Side-chain swaps in a minibinder against an MGS-like domain

The target is the MGS-like domain of the carbamoyl phosphate synthase large chain from Thermoanaerobacter sp.

Target sequence: LKIPKKGKILLSIAERDFQEVPSLVEKLQSLGYEIYATYRTGKYLSLMGIHVNVISLDNAIKLLKDGYFDAVINTPTKGKKPDNTGFKLRRTAVEYRIPLFTSMDTIKAALNAVAKVNVNGLSILSINEYEEIQKDNVKNLVL

Starting binder: MTVKERFKKSLKRIQKEKAEGGPDWLDEANFLKVAMKALLARGPKEEKQEQKLIKQVKELINS

Folding the sequences together gives this model.
């Protein structure tokens, strides 16, 4: 599981997961990430008083292809309802090798791992780097 | 401005759009209903006032 130390995150969340999104975004922003959200996700965050960069699907795809985003968080809709937006984002992220998180549980687990290491941003280091930081910086971690 | 105040302001805006014959009021109302459901799912139990807001959105859609 690879998360960059700092960077730009594209967020597009299915409505059934909206209840978890405000705390996720506040945590990501506290770690220094720049959050971009597709329209419906961004509109919900605005109602919750959380400011993010709102972006259209077309521009998000273009920027994904240009390597602008360091990770994508996109949860799929459930059931037989069409999920054309999510499908395009997931396919593009996989094709261009952008780290992709497709469930709230997965991204929460990654954030917990980063918090345990206590490094700036959403960084998941190689296993060797992670172990070395834990060893060298234990006394500097504040929890 | 509190989250509850933001939702109330959004409802008032949507009501005005409907009264003025705006083209997007129904989609905006349906979205506000989705957002209210997500808000209620985050916290402990529903408050009386939050239930009232949900009822107001439903009435707007059905009127």
């Amino acid at each position: 599981l690879k998360i960059p130390k700092k960077g730009k995150i594209l967020l597009s969340i299915a409505e059934r997961d909206f209840q978890e999104v405000p705390s996720l975004v506040e945590k990501l922003q506290s770690l220094g990430y720049e959050i971009y959200a597709t329209y419906r996700t961004g509109k919900y965050l605005s109602l919750m008083g959380i400011h993010v960069n709102v972006i259209s699907l077309d521009n998000a795809i273009k920027l994904l292809k240009d390597g602008y985003f360091d990770a994508v968080i996109n949860t799929p809709t459930k059931g037989k309802k069409p999920d054309n937006t999510g499908f395009k984002l997931r396919r593009t992220a996989v094709e261009y090798r952008i780290p992709l998180f497709t469930s709230m549980d997965t991204i929460k687990a990654a954030l917990n791992a980063v918090a345990k290491v206590n490094v700036n941003g959403l960084s998941i280091l190689s296993i060797n780097e992670y172990e070395e930081i834990q060893k060298d910086n234990v006394k500097n971690l504040v929890l | 401005m509190t989250v509850k105040e933001r939702f109330k302001k959004s409802l008032k805006r949507i009501q005005k759009e409907k009264a003025e014959g705006g083209p997007d009021w129904l989609d905006e109302a349906n979205f506000l209903k989705v957002a209210m459901k997500a808000l209620l799912a985050r916290g402990p139990k529903e408050e009386k006032q939050e239930q009232k807001l949900i009822k107001q959105v439903k009435e707007l859609i059905n009127s």

All structures here are computed, so every effect on binding is a prediction rather than a measurement.

In the starting design, our first reference, binder F7 rests on target L47 and binder L39 on target M48. Is predicted binding better after F7L with L39F? No, it's worse. L7 keeps its partner, but F39 only grazes target Y44 and M48, and binder L32 leaves target L47. Looser packing may be responsible, though neither swap can be singled out.

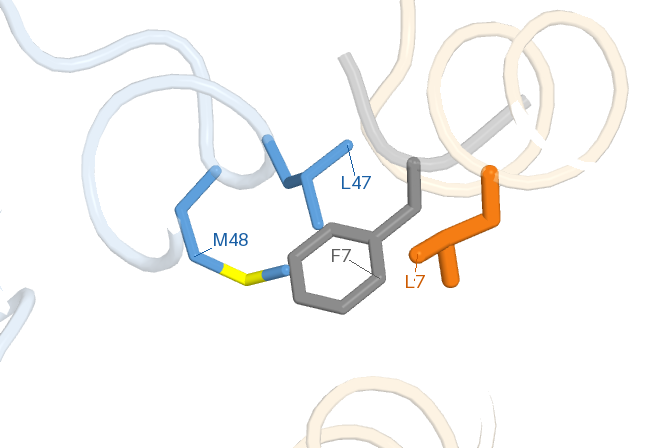
F7L, with the old side chain in gray, the new one in orange, and target L47 and M48 in blue. These views use one predicted model apiece and draw its polar contacts as dashes; the description keeps to bonds found in a majority of the models.

Binder V3, in the first helix, lies against target M48. Does V3F improve or worsen modelled binding? It worsens it greatly. No reliable bound arrangement emerges, which suggests that an aromatic ring does not fit where the small valine sits.

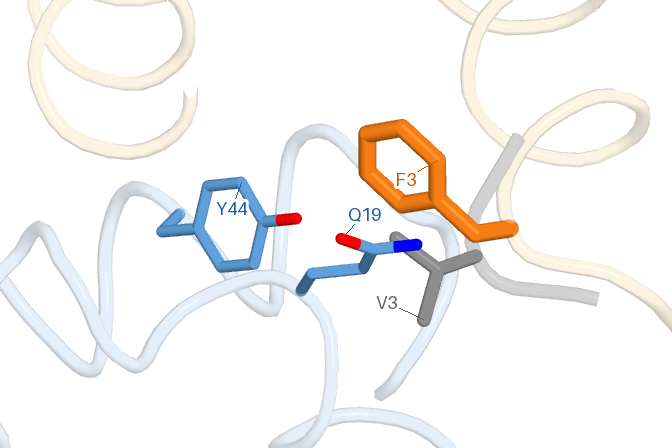
V3F, shown with target Q19 and Y44.

Binder K33 and E50, in the second and third helices, have no stable target partners. Does predicted binding rise after K33A with E50K? Yes, it rises, and this becomes the reference. The binder repositions: its A38 gains a backbone hydrogen bond to target Q19, while its A41 and R42 stop leaning on that residue. Neither new side chain engages the target, so the benefit is presumably indirect.

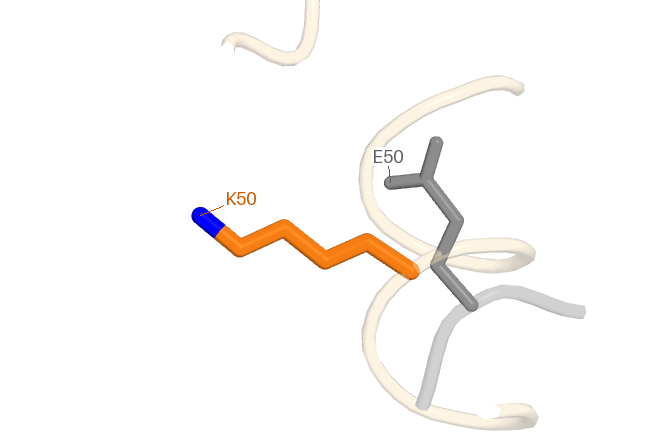
E50K, with no target residue near enough to draw.

Binder D27, in the second helix, makes no lasting contact in the reference. What does D27S do to the computed interaction? It loosens it. S27 also lacks a partner, while binder A38 loses its contacts with target F18 and Q19 and other contacts form elsewhere. These changes offer no direct explanation.

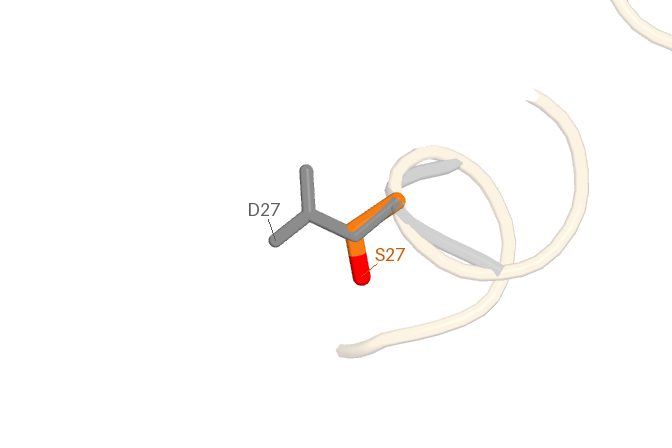
D27S, with no target residue close by.

Binder V3 meets target M48, while binder A38 nestles against target F18 and Y44 and bonds through its backbone to Q19. With V3F and A38W swapped in, is the binder expected to hold on any differently? Yes, it loses hold badly, and the model cannot place it with confidence. V3F was already very damaging alone, so this round says little about the tryptophan.

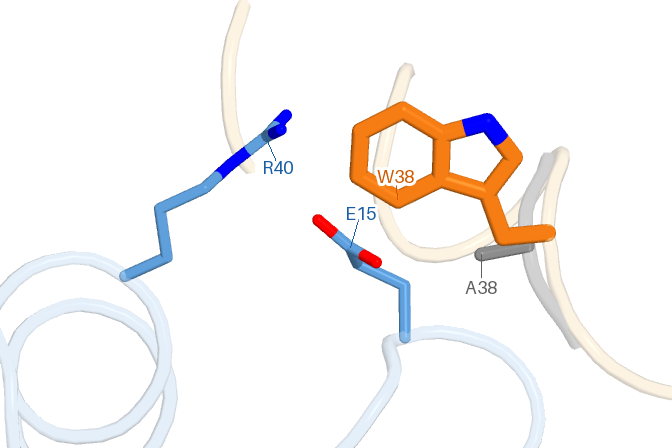
A38W, shown with target E15 and R40.

Binder S10, in the first helix, just brushes target L47. Is S10E a gain or a loss for predicted binding? Seemingly a gain, and it joins the reference. E10 lies against target L47 and forms a salt bridge with target K43, which gives up binder E28 and now sits near the like-charged binder R13. The longer glutamate probably supplies both packing surface and a well-placed negative charge.

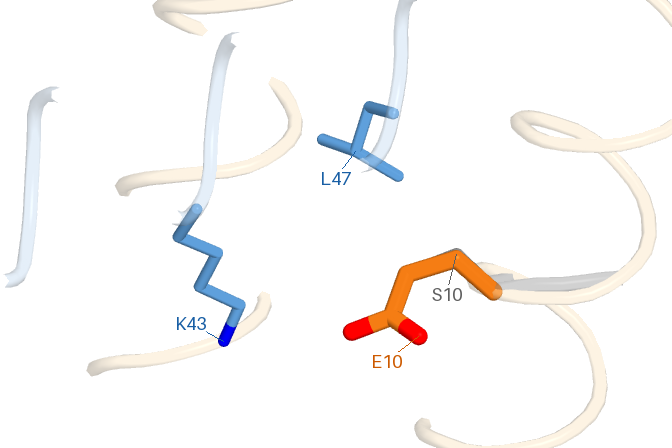
S10E, shown with target K43 and L47.

Binder K4, in the first helix, leans on target L143. Is modelled binding better after K4A? Not better; it is about unchanged, and the reference stands. A4 still meets L143, and binder T2 and K8 pick up contacts with the target's tail. The lysine's charge and length appear dispensable.

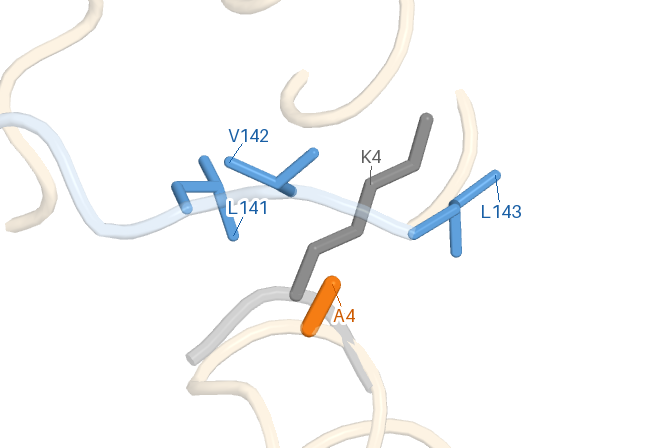
K4A, shown with target L141, V142 and L143.

In the binder's second helix, E28 now has no regular partner, while V34 sits against target E15 and F18. Do E28I and V34N improve or worsen predicted binding? They worsen it severely, leaving no trustworthy complex. A polar asparagine may be a poor match for the ring of target F18, though E28I could share the blame.

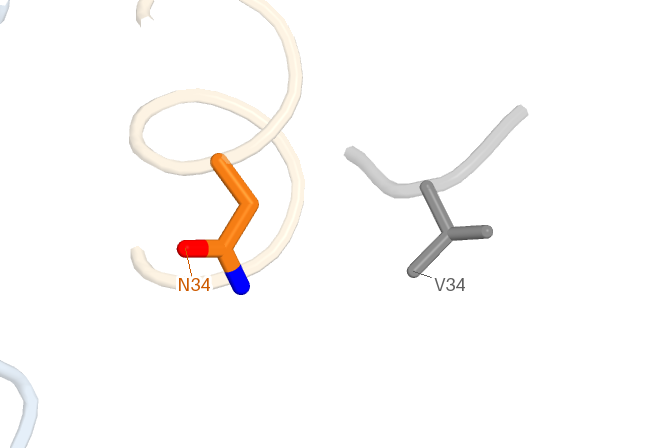
V34N, with no target residue within drawing range.

Binder V3 now touches both M48 and L141 of the target. Does computed binding rise after V3I? No, it falls sharply. I3 keeps only M48, the binder shifts, and its F7 comes off target M48. With both isoleucine and phenylalanine faring so poorly, the site seems to have little room beyond a valine.

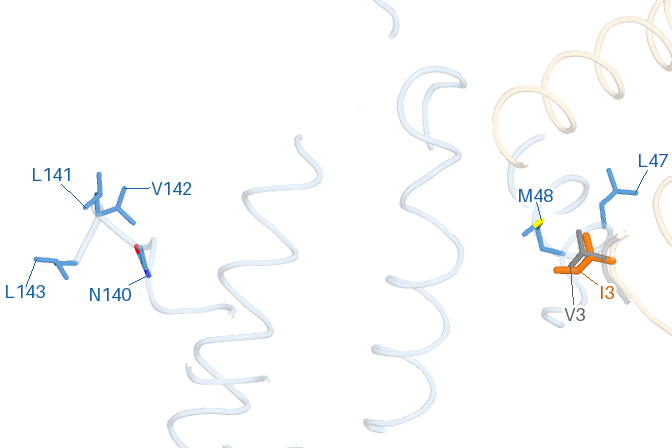
V3I, shown with target L47, M48 and N140 through L143.

Binder T2, in the loop before the first helix, skims target N140. What does T2Y do to the predicted interaction? It loosens it. Y2 settles on target V138, and binder R42 gains a salt bridge with target D136. The added contacts do not explain the loss, a reminder that more contacts need not mean a better design.

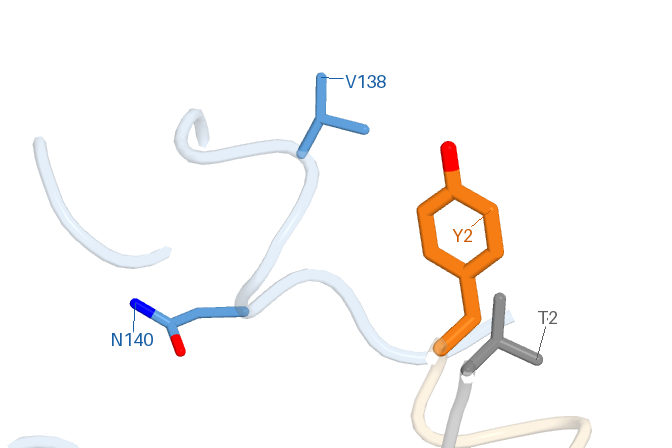
T2Y, shown with target V138 and N140.

Binder L40, in the loop after the second helix, lightly touches target Q19. With L40P swapped in, does the modelled binder hold on any differently? Not really, so the leucine stays. P40 grazes target Q19 and M48, binder D27 gains a salt bridge with target R40, and binder A38 loses its bond to Q19. The loop apparently tolerates proline's restricted backbone.

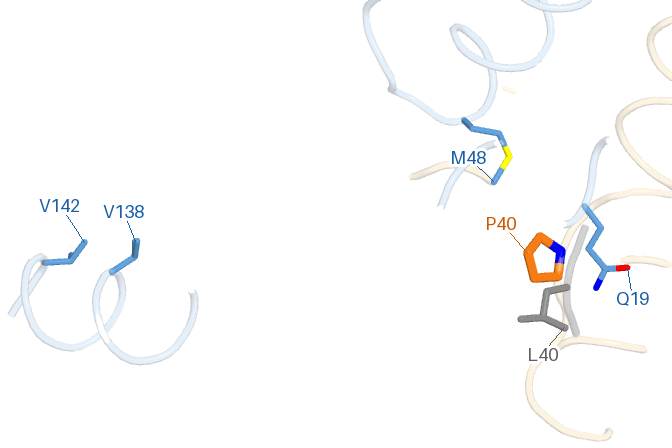
L40P, shown with target Q19, M48, V138 and V142.

Binder L40 only just reaches target Q19, and its neighbour A41 has no consistent contact. Is L40I with A41W a gain or a loss for expected binding? Seemingly a large loss. The binder moves, both new residues engage target I127, and binder F7, F31 and A38 lose target M48, Y44 and F18, respectively. The bulky tryptophan may draw the binder off its main patch, but it is not tested alone.

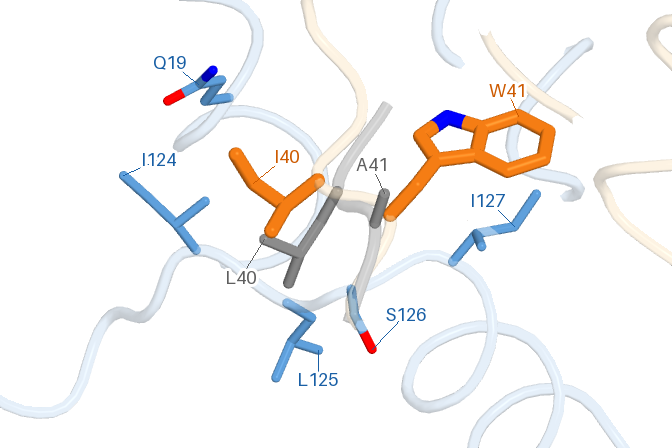
L40I and A41W, shown with target Q19 and I124 through I127.

Binder F31, in the second helix, sits among target F18, R40, K43 and Y44, while binder Q49, in the third, brushes target L143. Is predicted binding better after F31Y with Q49W? No, it's worse. The binder shifts, Y31 hydrogen-bonds to the backbone of target R40 and Y44 but no longer packs against Y44, and W49 finds no stable partner. The hydroxyl may disturb a snug fit, although Q49W could also contribute.

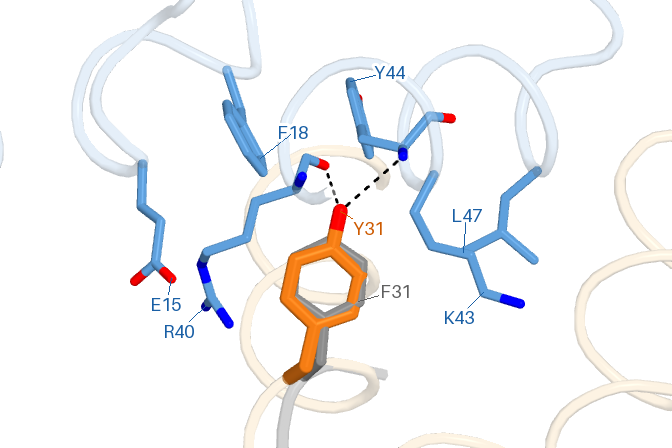
F31Y, shown with target E15, F18, R40, K43, Y44 and L47.

Binder F7 now covers target L47 and M48, and binder L39 rests on that same methionine. Do F7L and L39F improve or worsen modelled binding in this reference? They improve it slightly, and both are carried forward. L7 makes only glancing contact, but F39 sits against target M48 and binder L40 against target Q19. This pair hurt in the first round, so its effect seems to depend on the swaps adopted since.

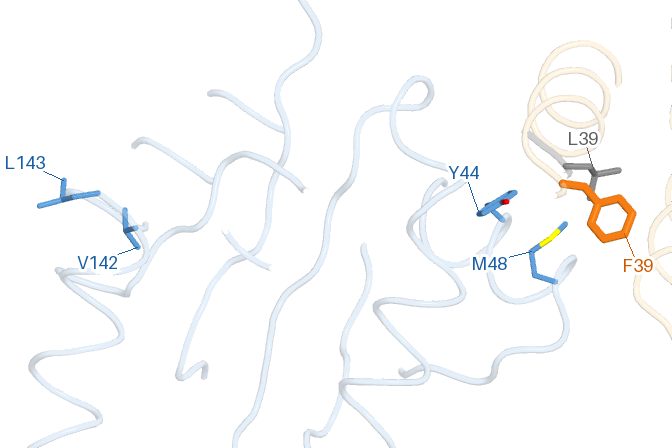
L39F, shown with target Y44, M48, V142 and L143.

Binder K4 has no persistent target contact in the current reference. Does predicted binding rise after K4I? Yes, it rises a little, and the swap is kept. I4 has no regular partner either, so the contacts leave this small gain unexplained.

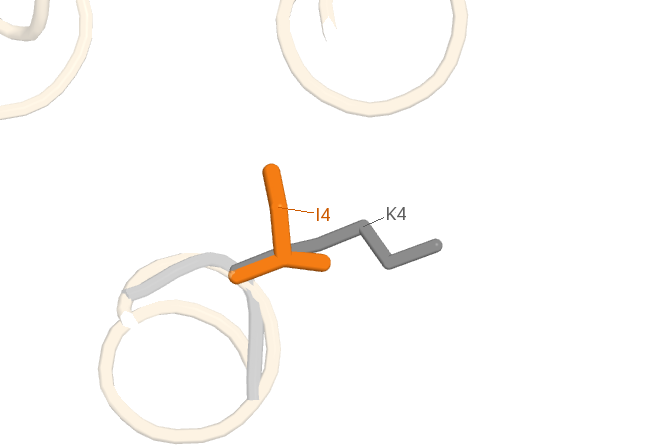
K4I, with no target residue close enough to appear.

Binder A38, at the end of the second helix, tucks against target F18 and Y44. What does A38W alone do to the computed interaction? It loosens it. W38 keeps both partners, reaches target E15 and R16, and hydrogen-bonds to the E15 backbone, but binder D27 loses the salt bridge it has by now formed with target R40. Accommodating the large ring may cost the helix its fit elsewhere.

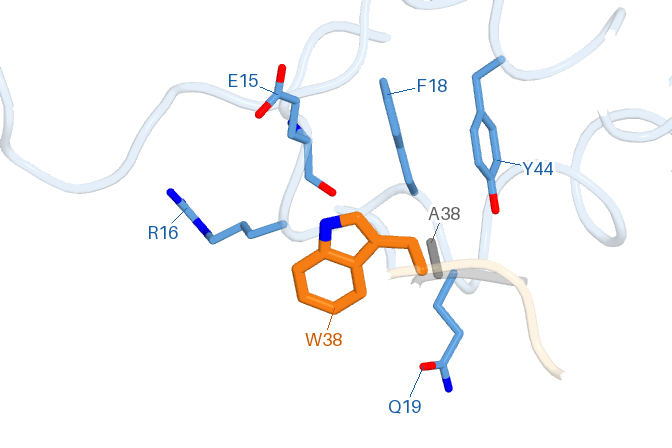
A38W, shown with target E15, R16, F18, Q19 and Y44.

Binder K12, in the first helix, has no settled contact, and binder L32, in the second, skims target L47. With K12E and L32N swapped in, is the binder predicted to hold on any differently? Yes, it loses much of its hold, and no dependable placement is found. Losing a hydrophobic leucine to asparagine, a poor helix former, might destabilize the binder itself, but the charge reversal cannot be excluded.

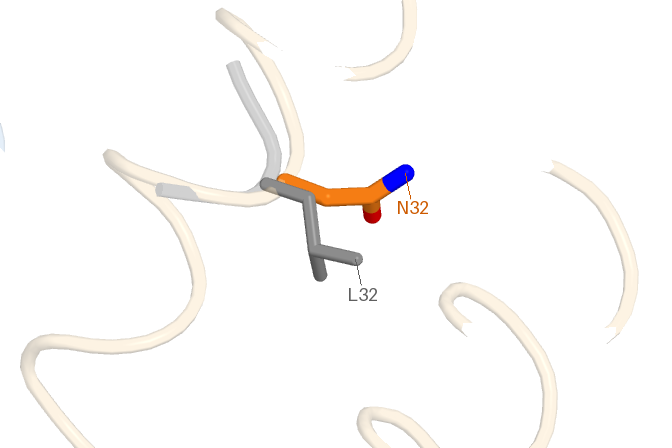
L32N, with no target residue near enough to show.

Binder T2 now lacks a steady partner, while binder V34 lies on target E15 and F18. Is T2S with V34M a gain or a loss for modelled binding? Seemingly neither; it's a wash, and the reference stays. S2 remains unengaged and M34 keeps both contacts, suggesting that another hydrophobic side chain can serve there. Binder E10 loses its salt bridge with target K43 at no evident net cost.

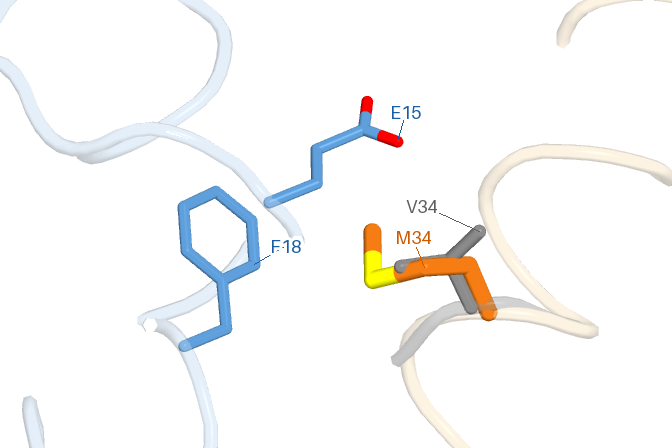
V34M, shown with target E15 and F18.

The best design overall carries K4I, F7L, S10E, K33A, L39F and E50K, and is predicted to bind far better than the start, with a confidently modelled interface.

Its sequence: MTVIERLKKELKRIQKEKAEGGPDWLDEANFLAVAMKAFLARGPKEEKQKQKLIKQVKELINS

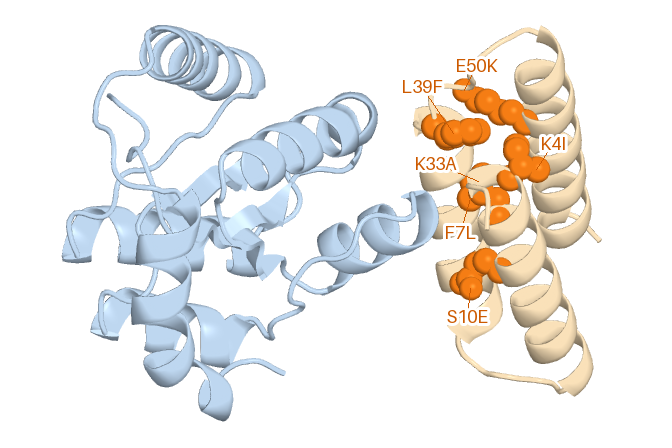
The whole final complex, with the target in pale blue, the binder in pale orange, and side chains that differ from the start as orange spheres.

So what does this target want from a binder? The predictions favor closely fitted hydrophobic cover for target F18, Y44, L47 and M48. The binder's second helix supplies much of it, with phenylalanine at 31, valine or methionine at 34, and small alanines at 35 and 38. Binder V3 and F39 meet target M48, though F39 helps only slightly, paired with L7 in the later background. Binder R6 lies along target L47 and G49, and the more tolerant position 40 meets target Q19.

Around that patch, the predictions favor acidic side chains, with binder E10 facing target K43 and binder D27 facing target R40. Away from it, they favor binder A33 with K50 and, marginally, I4. They disfavor enlarging binder V3, even to isoleucine, and placing tyrosine at 2 or tryptophan at 38. On the less certain evidence of paired swaps, they also argue against tyrosine at 31, asparagine at 32 or 34, and tryptophan at 41.